The binder covered an exposed strand edge and the helices on either side of it in an RCK N-terminal domain-containing protein from Archaeoglobi. Every structure and binding effect described here was computed, and none was measured.

Target sequence: MRNLIVLVGRDKKDFENFAKDLKLDLRLLDRDTDIPCFLDSLEDFNRIIIVATLGSWQGELMIELALKCKCEVIFYCLTKTKNIHEMIASRIQADEILKIFPNFQGVIISEEMPLEVRMEALRALISSDDEPSKKSDRFHV

Starting binder: RSFSEVAFENLFEYLLRYSEEHGEPVTVLIFFGGRIFEFPFDDDDEDVRPIFEELLEYVRELER

The predicted pose of the binder on its target:
Amino acid sequence: MRNLIVLVGRDKKDFENFAKDLKLDLRLLDRDTDIPCFLDSLEDFNRIIIVATLGSWQGELMIELALKCKCEVIFYCLTKTKNIHEMIASRIQADEILKIFPNFQGVIISEEMPLEVRMEALRALISSDDEPSKKSDRFHV
Amino acid sequence: RSFSEVAFENLFEYLLRYSEEHGEPVTVLIFFGGRIFEFPFDDDDEDVRPIFEELLEYVRELER
């Protein structure tokens, strides 16, 4: 399984060590990126995880990429809201995504969460192919 | 177990532990198979564990 992390409109600095430690490929997608060329570069990947902020141009590019790519897509969505009342807006946006992509999967987590939490959530979504058996030992209580 | 089962279990257990250790509420949405599952993690796992069990059952149903 060959995974790619696609960072939409964000610095790769926080992800470089994460990607290196997990031997993952990392690419940037910005507003000025030539989408057809970017799509041609995806032929070697089985799955892409798209990291984007909802409610912005980043979310629009995420949707465009997901519509046009042939890989399996996981949406890793960030929202600017930090409380439950504002998560309703994120849920409405998620409902709109699911109307376009009824078989796609993903998560929505707040940008207000510490970087450590956001990176561990991303790690969980990527690492599940590698170590399924060790978790059962961890939860004998 | 499928990829999605393991991924969502890893995520659920991490966020549950984080919320308990820091006493900090965390809300995460997971979407899969045309459904959205809302996880309002807090100090008590009784609110989120039934939701997680429903998610896992749904994942198994769609992937088997």

The binder's first strand paired with the target's Gly106 and Ile108, and its first helix lay along the target helix running from Val117 to Leu125. Each design was made from the best one so far, the template.

The first design changed Phe8 to Asn, Ile30 to Tyr and Arg35 to Ala, and the predicted interaction was badly undermined. No reliable pose emerged. Phe8, on the helix, had rested against the target's Gln105, while the two strand residues had only grazed the target. Lost aromatic packing or a crowded strand could have been responsible.

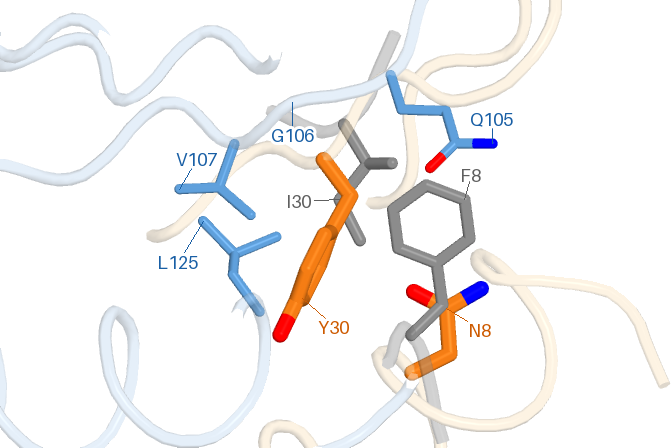
Ile30 to Tyr and Phe8 to Asn near the target's Gln105, Gly106 and Val107, with old side chains gray, new ones orange and target residues blue. Dashes in these pictures mark polar contacts in a single prediction; the text follows the consensus of the predictions, so the two can differ.

With Leu29 changed to Tyr on the pairing strand, the complex was predicted to be more stable. Leucine had packed against the target's Met87, Arg91 and Ile108. Tyrosine kept the packing and backbone bond with Ile108, but traded the other two for Asn83 and Ile84, hydrogen bonding to the Ile84 backbone. A longer side chain with a polar tip seemed to suit this spot. This became the template.

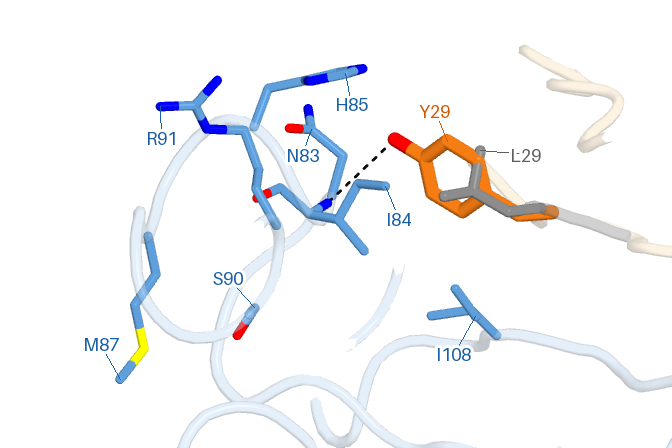
Leu29 to Tyr among the target's Asn83, Ile84, Met87, Arg91 and Ile108.

Changing Phe8 to Tyr, Tyr14 to Phe and Phe31 to Arg gave a far poorer predicted interface. The binder found no dependable placement. The helix changes only added or removed a hydroxyl, so I suspected Arg31, which put a charge where a ring had sat among the target's Phe75, Cys77, Ile97, Leu98 and Ile108.

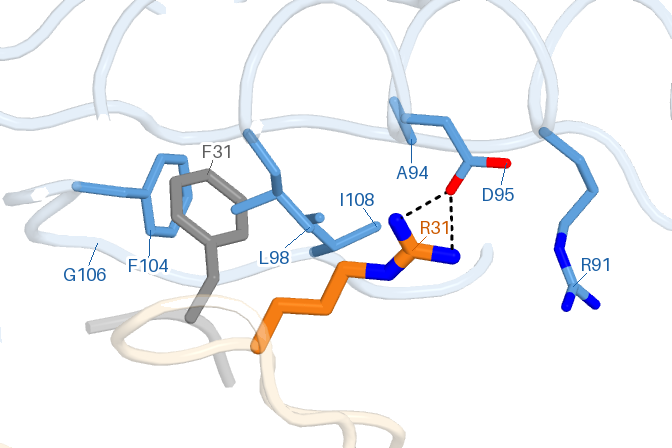
Phe31 to Arg beside the target's Ala94, Leu98, Phe104 and Ile108.

When Ser2 was changed to Tyr, just ahead of the helix, modelled binding remained about the same. Serine had made no lasting contact, whereas tyrosine packed against the target's Arg47 and Glu72 and hydrogen bonded to Glu72 and Gln105. But the binder shifted and its Phe3 lost Arg47 and Ile74, perhaps cancelling the gain. Ser2 was retained.

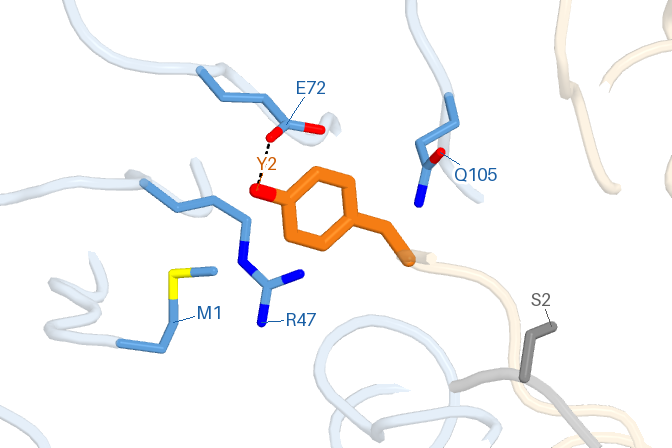
Ser2 to Tyr near the target's Arg47, Glu72 and Gln105, with the old binder laid onto the new pose.

With Phe3 to Leu, Tyr14 to Ile and Tyr29 to Arg, predicted binding fell sharply. Leu3 left the target's Arg47 and Ile74 for the loop around Asp129, and Ile14 kept Glu120 but lost Val117. Arg29 gave up the bond to Ile84 and brought its positive charge close to the target's Arg91. All three could have contributed.

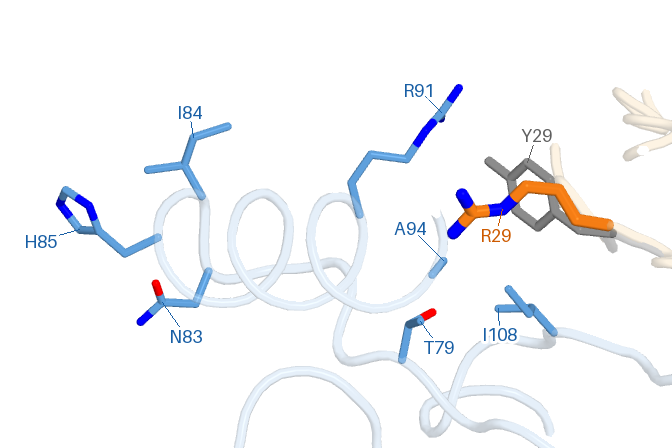
Tyr29 to Arg near the target's Asn83, Ile84, Arg91 and Ile108.

Changing Ala7 to Gln on the helix undermined the computed interaction. Alanine had sat against the target's Leu125, while glutamine lay on Ala124 and Ser127. The binder moved, losing the hydrogen bond from its Ser4 to the target's Gln105, which suggested there was little room for a longer side chain.

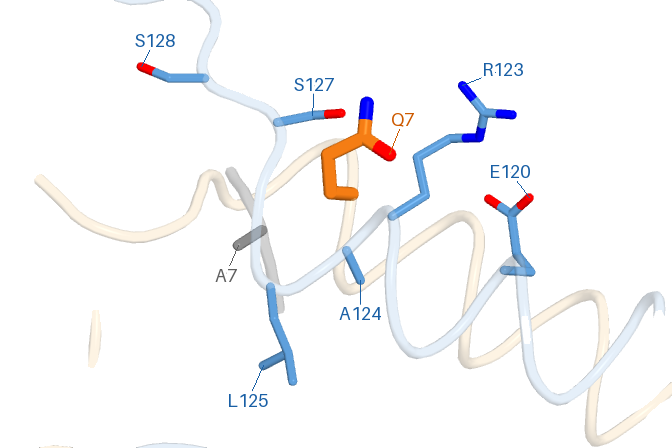
Ala7 to Gln beside the target's Ala124, Leu125 and Ser127.

Once the binder acquired Val6 to Ala, Leu15 to Ile and Glu38 to Lys, the complex was expected to be much less stable. No convincing pose remained. On the helix, Val6 had touched the target's Ser128 and Leu15 had brushed Val117. On the second strand, Glu38 had hydrogen bonded to the target's His85, and reversing its charge in the neighborhood of Arg91 was one plausible cause.

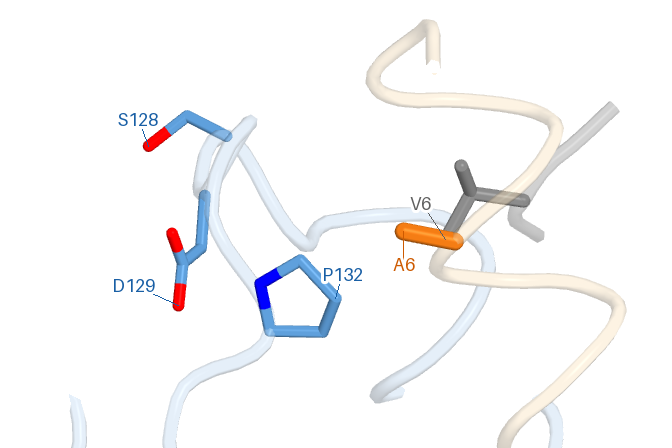
Val6 to Ala near the target's Ser128, Asp129 and Pro132.

For Tyr14 to Val alone, the modelled interface was worse than the template's. Tyrosine had spanned the target's Val117 and Glu120, but valine reached only Glu120. Although the binder's Arg17 gained a salt bridge to Glu120, its Tyr29 lost Asn83 and Ile84. Valine was probably too short, and it also suits helices poorly.

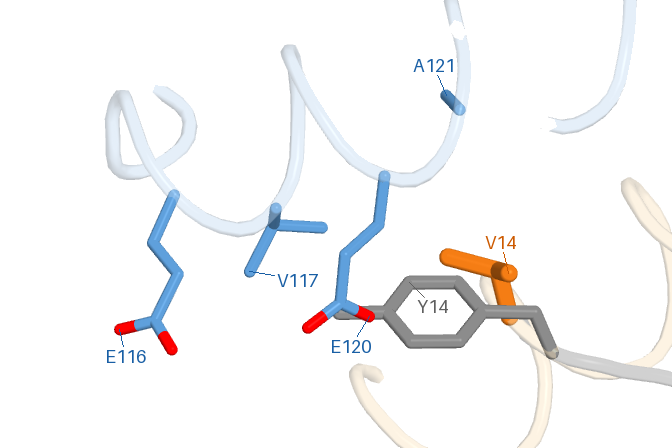
Tyr14 to Val opposite the target's Val117, Glu120 and Ala121.

When Ala7 to Thr, Phe31 to His and Arg35 to Val were applied, predicted contact with the target weakened greatly. There was no trustworthy pose to inspect. Threonine added bulk where alanine had met the target's Leu125, and histidine made the ring at the hydrophobic pocket polar. Either seemed a likelier cause than losing Arg35's glancing contact with Leu98.

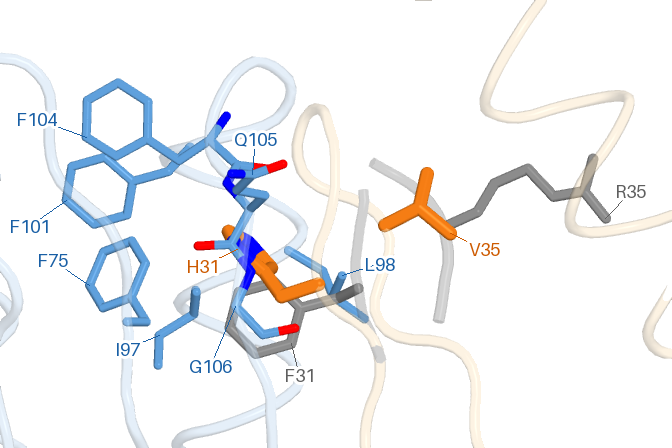
Phe31 to His and Arg35 to Val near the target's Phe75, Ile97 and Leu98, with the variant laid onto the template's pose.

With Tyr29 to Arg by itself, computed binding dropped steeply. The binder had no well-defined position, but this change was evidently enough to do the damage. Removing the ring from the target's Asn83 and Ile84 and risking repulsion from Arg91 offered a reasonable explanation.

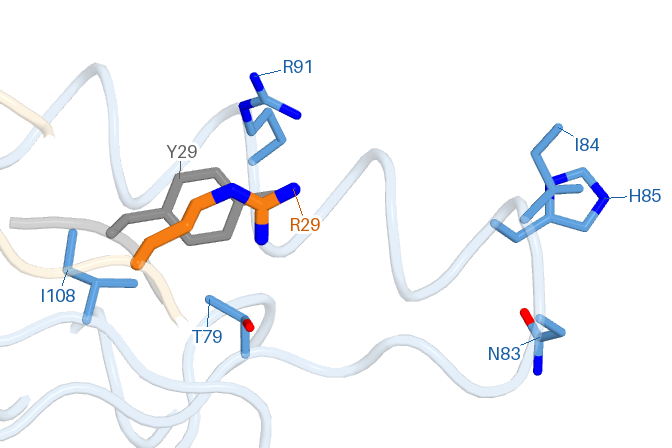
Tyr29 to Arg alongside the target's Ile84, His85, Arg91 and Ile108.

Changing Ala7 to Tyr, Ile30 to Leu and Ile36 to Phe severely undermined the predicted interaction. No credible pose was found. Large rings replaced the side chains facing the target's Leu125 and Leu98, so crowding was plausible, though the subtler change beside Gly106 and Val107 could not be excluded.

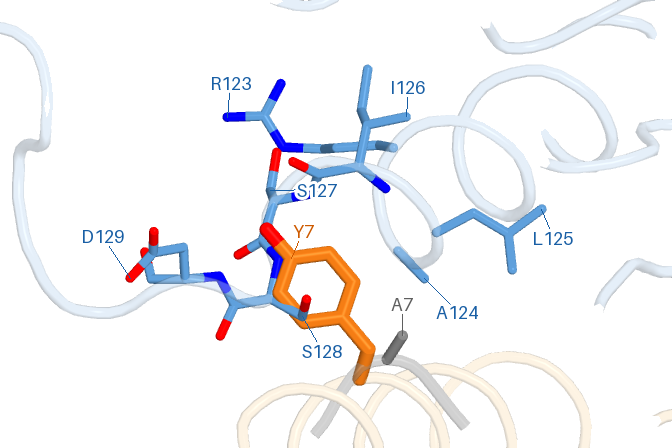
Ala7 to Tyr near the target's Ala124, Leu125 and Ser128, with the variant laid onto the template's pose.

Given only Phe3 to Leu, the complex was modelled as less stable. Phenylalanine had anchored the start of the helix on the target's Arg47, Ile74 and Ser128, whereas leucine merely skimmed Glu72 and Ser128. The pose shifted and the binder's Phe8 lost the target's Gln105, as though that end had loosened.

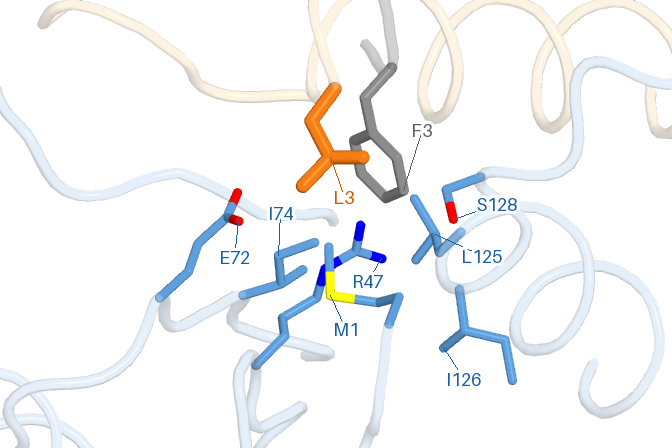
Phe3 to Leu near the target's Arg47, Glu72, Ile74 and Ser128.

Combining Phe3 to Leu, Leu11 to Phe and Glu38 to Asp gave a better predicted interface than the template's. Leu3 settled on the target's Met1 and Glu72. In mid-helix, Leu11 had touched only the target's Ala121, while Phe11 also reached Val107, Ile109 and Leu125. Asp38 exchanged the His85 hydrogen bond for a salt bridge with Arg91, although Tyr29 lost Asn83 and Ile84. Since Leu3 alone had hurt, fuller hydrophobic packing, the salt bridge or both probably supplied the gain. All three changes entered the template.

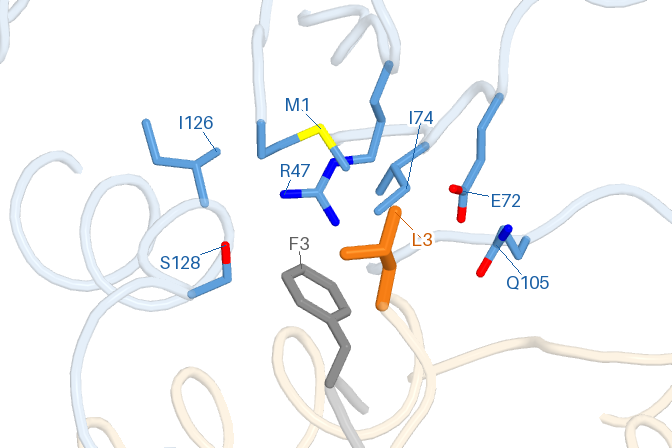
Phe3 to Leu beside the target's Met1, Arg47, Glu72 and Ile74.

When Phe31 to Pro, Ile36 to Val and Asp38 to Glu were introduced, contact was predicted to weaken drastically. No pose could be trusted. Proline removed the ring from the pocket, along with a backbone NH, valine shortened the side chain lying on the target's Ala94 and Leu98, and glutamate lengthened Arg91's partner. Their effects could not be separated.

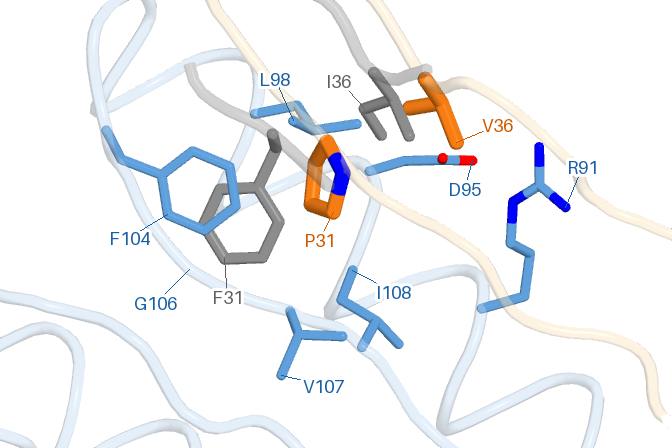
Phe31 to Pro and Ile36 to Val near the target's Arg91, Leu98, Gly106 and Ile108.

With Ala7 to Gln, Tyr14 to Ile and Phe31 to Leu, expected binding went down. Gln7 kept the target's Leu125 and added hydrogen bonds to its backbone and that of Ser127. However, Ile14 lost Val117, and Leu31 held Leu98 and Ile108 without reaching Phe75 or Cys77. The new bonds apparently did not make up for the thinner packing.

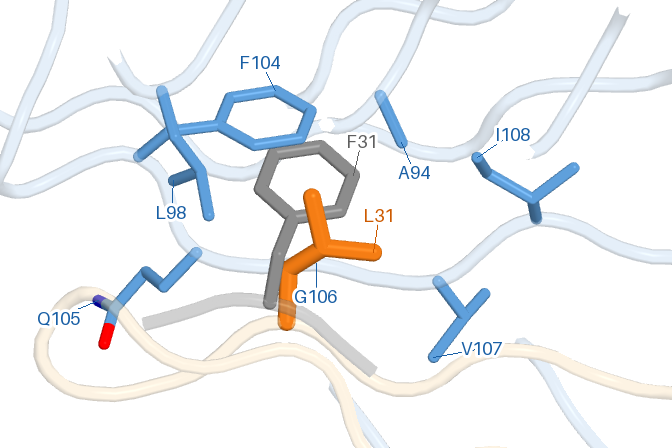
Phe31 to Leu among the target's Ala94, Leu98, Gln105 and Ile108.

Changing Tyr14 to Val, Thr27 to Val and Phe31 to Pro undermined the modelled interaction. Val14 again missed the target's Val117, and Val27, on the pairing strand, swapped faint contacts with Met87 and Ile108 for Thr81. The binder shifted, with Pro31 keeping a backbone bond to Gly106 but losing Phe75, Leu98 and Ile108. The emptied pocket probably contributed.

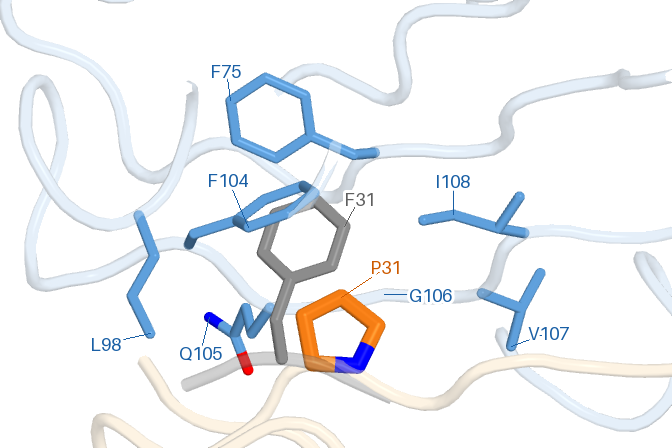
Phe31 to Pro near the target's Phe75, Leu98, Gly106 and Ile108.

With Tyr14 to Val, Phe31 to Pro and Asp45 to Leu, the complex was predicted to be less stable. Loop position 45 made no persistent contact as either residue. The pose moved, and Val14 and Pro31 lost the same partners as before, pointing again to the missing rings.

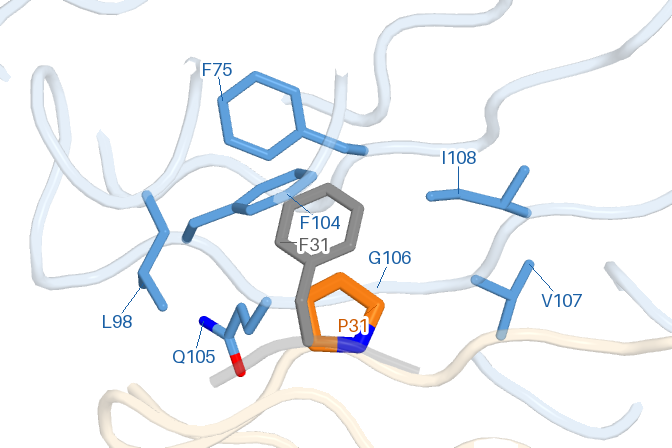
Phe31 to Pro by the target's Leu98, Phe104, Gln105 and Gly106.

The best design overall carried Phe3 to Leu, Leu11 to Phe, Leu29 to Tyr and Glu38 to Asp. It had a confidently modelled interface and was predicted to bind far better than the starting binder.

Final binder: RSLSEVAFENFFEYLLRYSEEHGEPVTVYIFFGGRIFDFPFDDDDEDVRPIFEELLEYVRELER

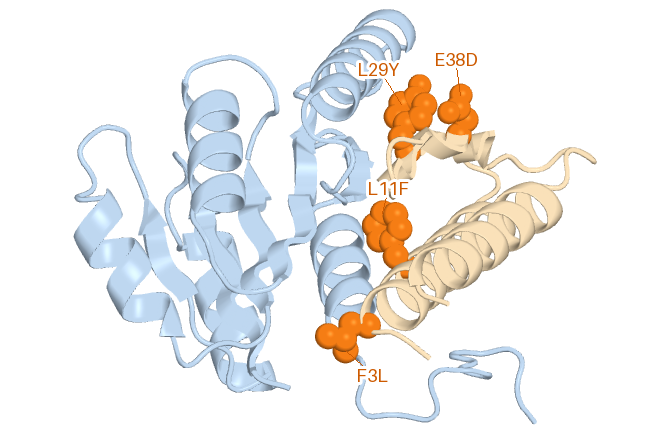
The whole final complex, with the target pale blue, the binder pale orange and side chains that differ from the start as orange spheres.

The predictions favored a binder strand paired with the target's Gly106 and Ile108, carrying tyrosine at 29 and phenylalanine at 31 to fill the pocket by Phe75 and Leu98. On the second strand, they favored Ile36 against the target's Ala94 and Leu98 and an acid at 38 facing Arg91. On the helix, they favored a small Ala7 against the target's Leu125, a long Tyr14 reaching Val117, and Phe11 between them, though Phe11 and Asp38 were only tried together with Leu3. Without those companions, position 3 did better as phenylalanine. The things to avoid were arginine at 29, bulk at 7 and a short side chain at 14, and probably also a positive charge at 38 or anything smaller or more polar at 31.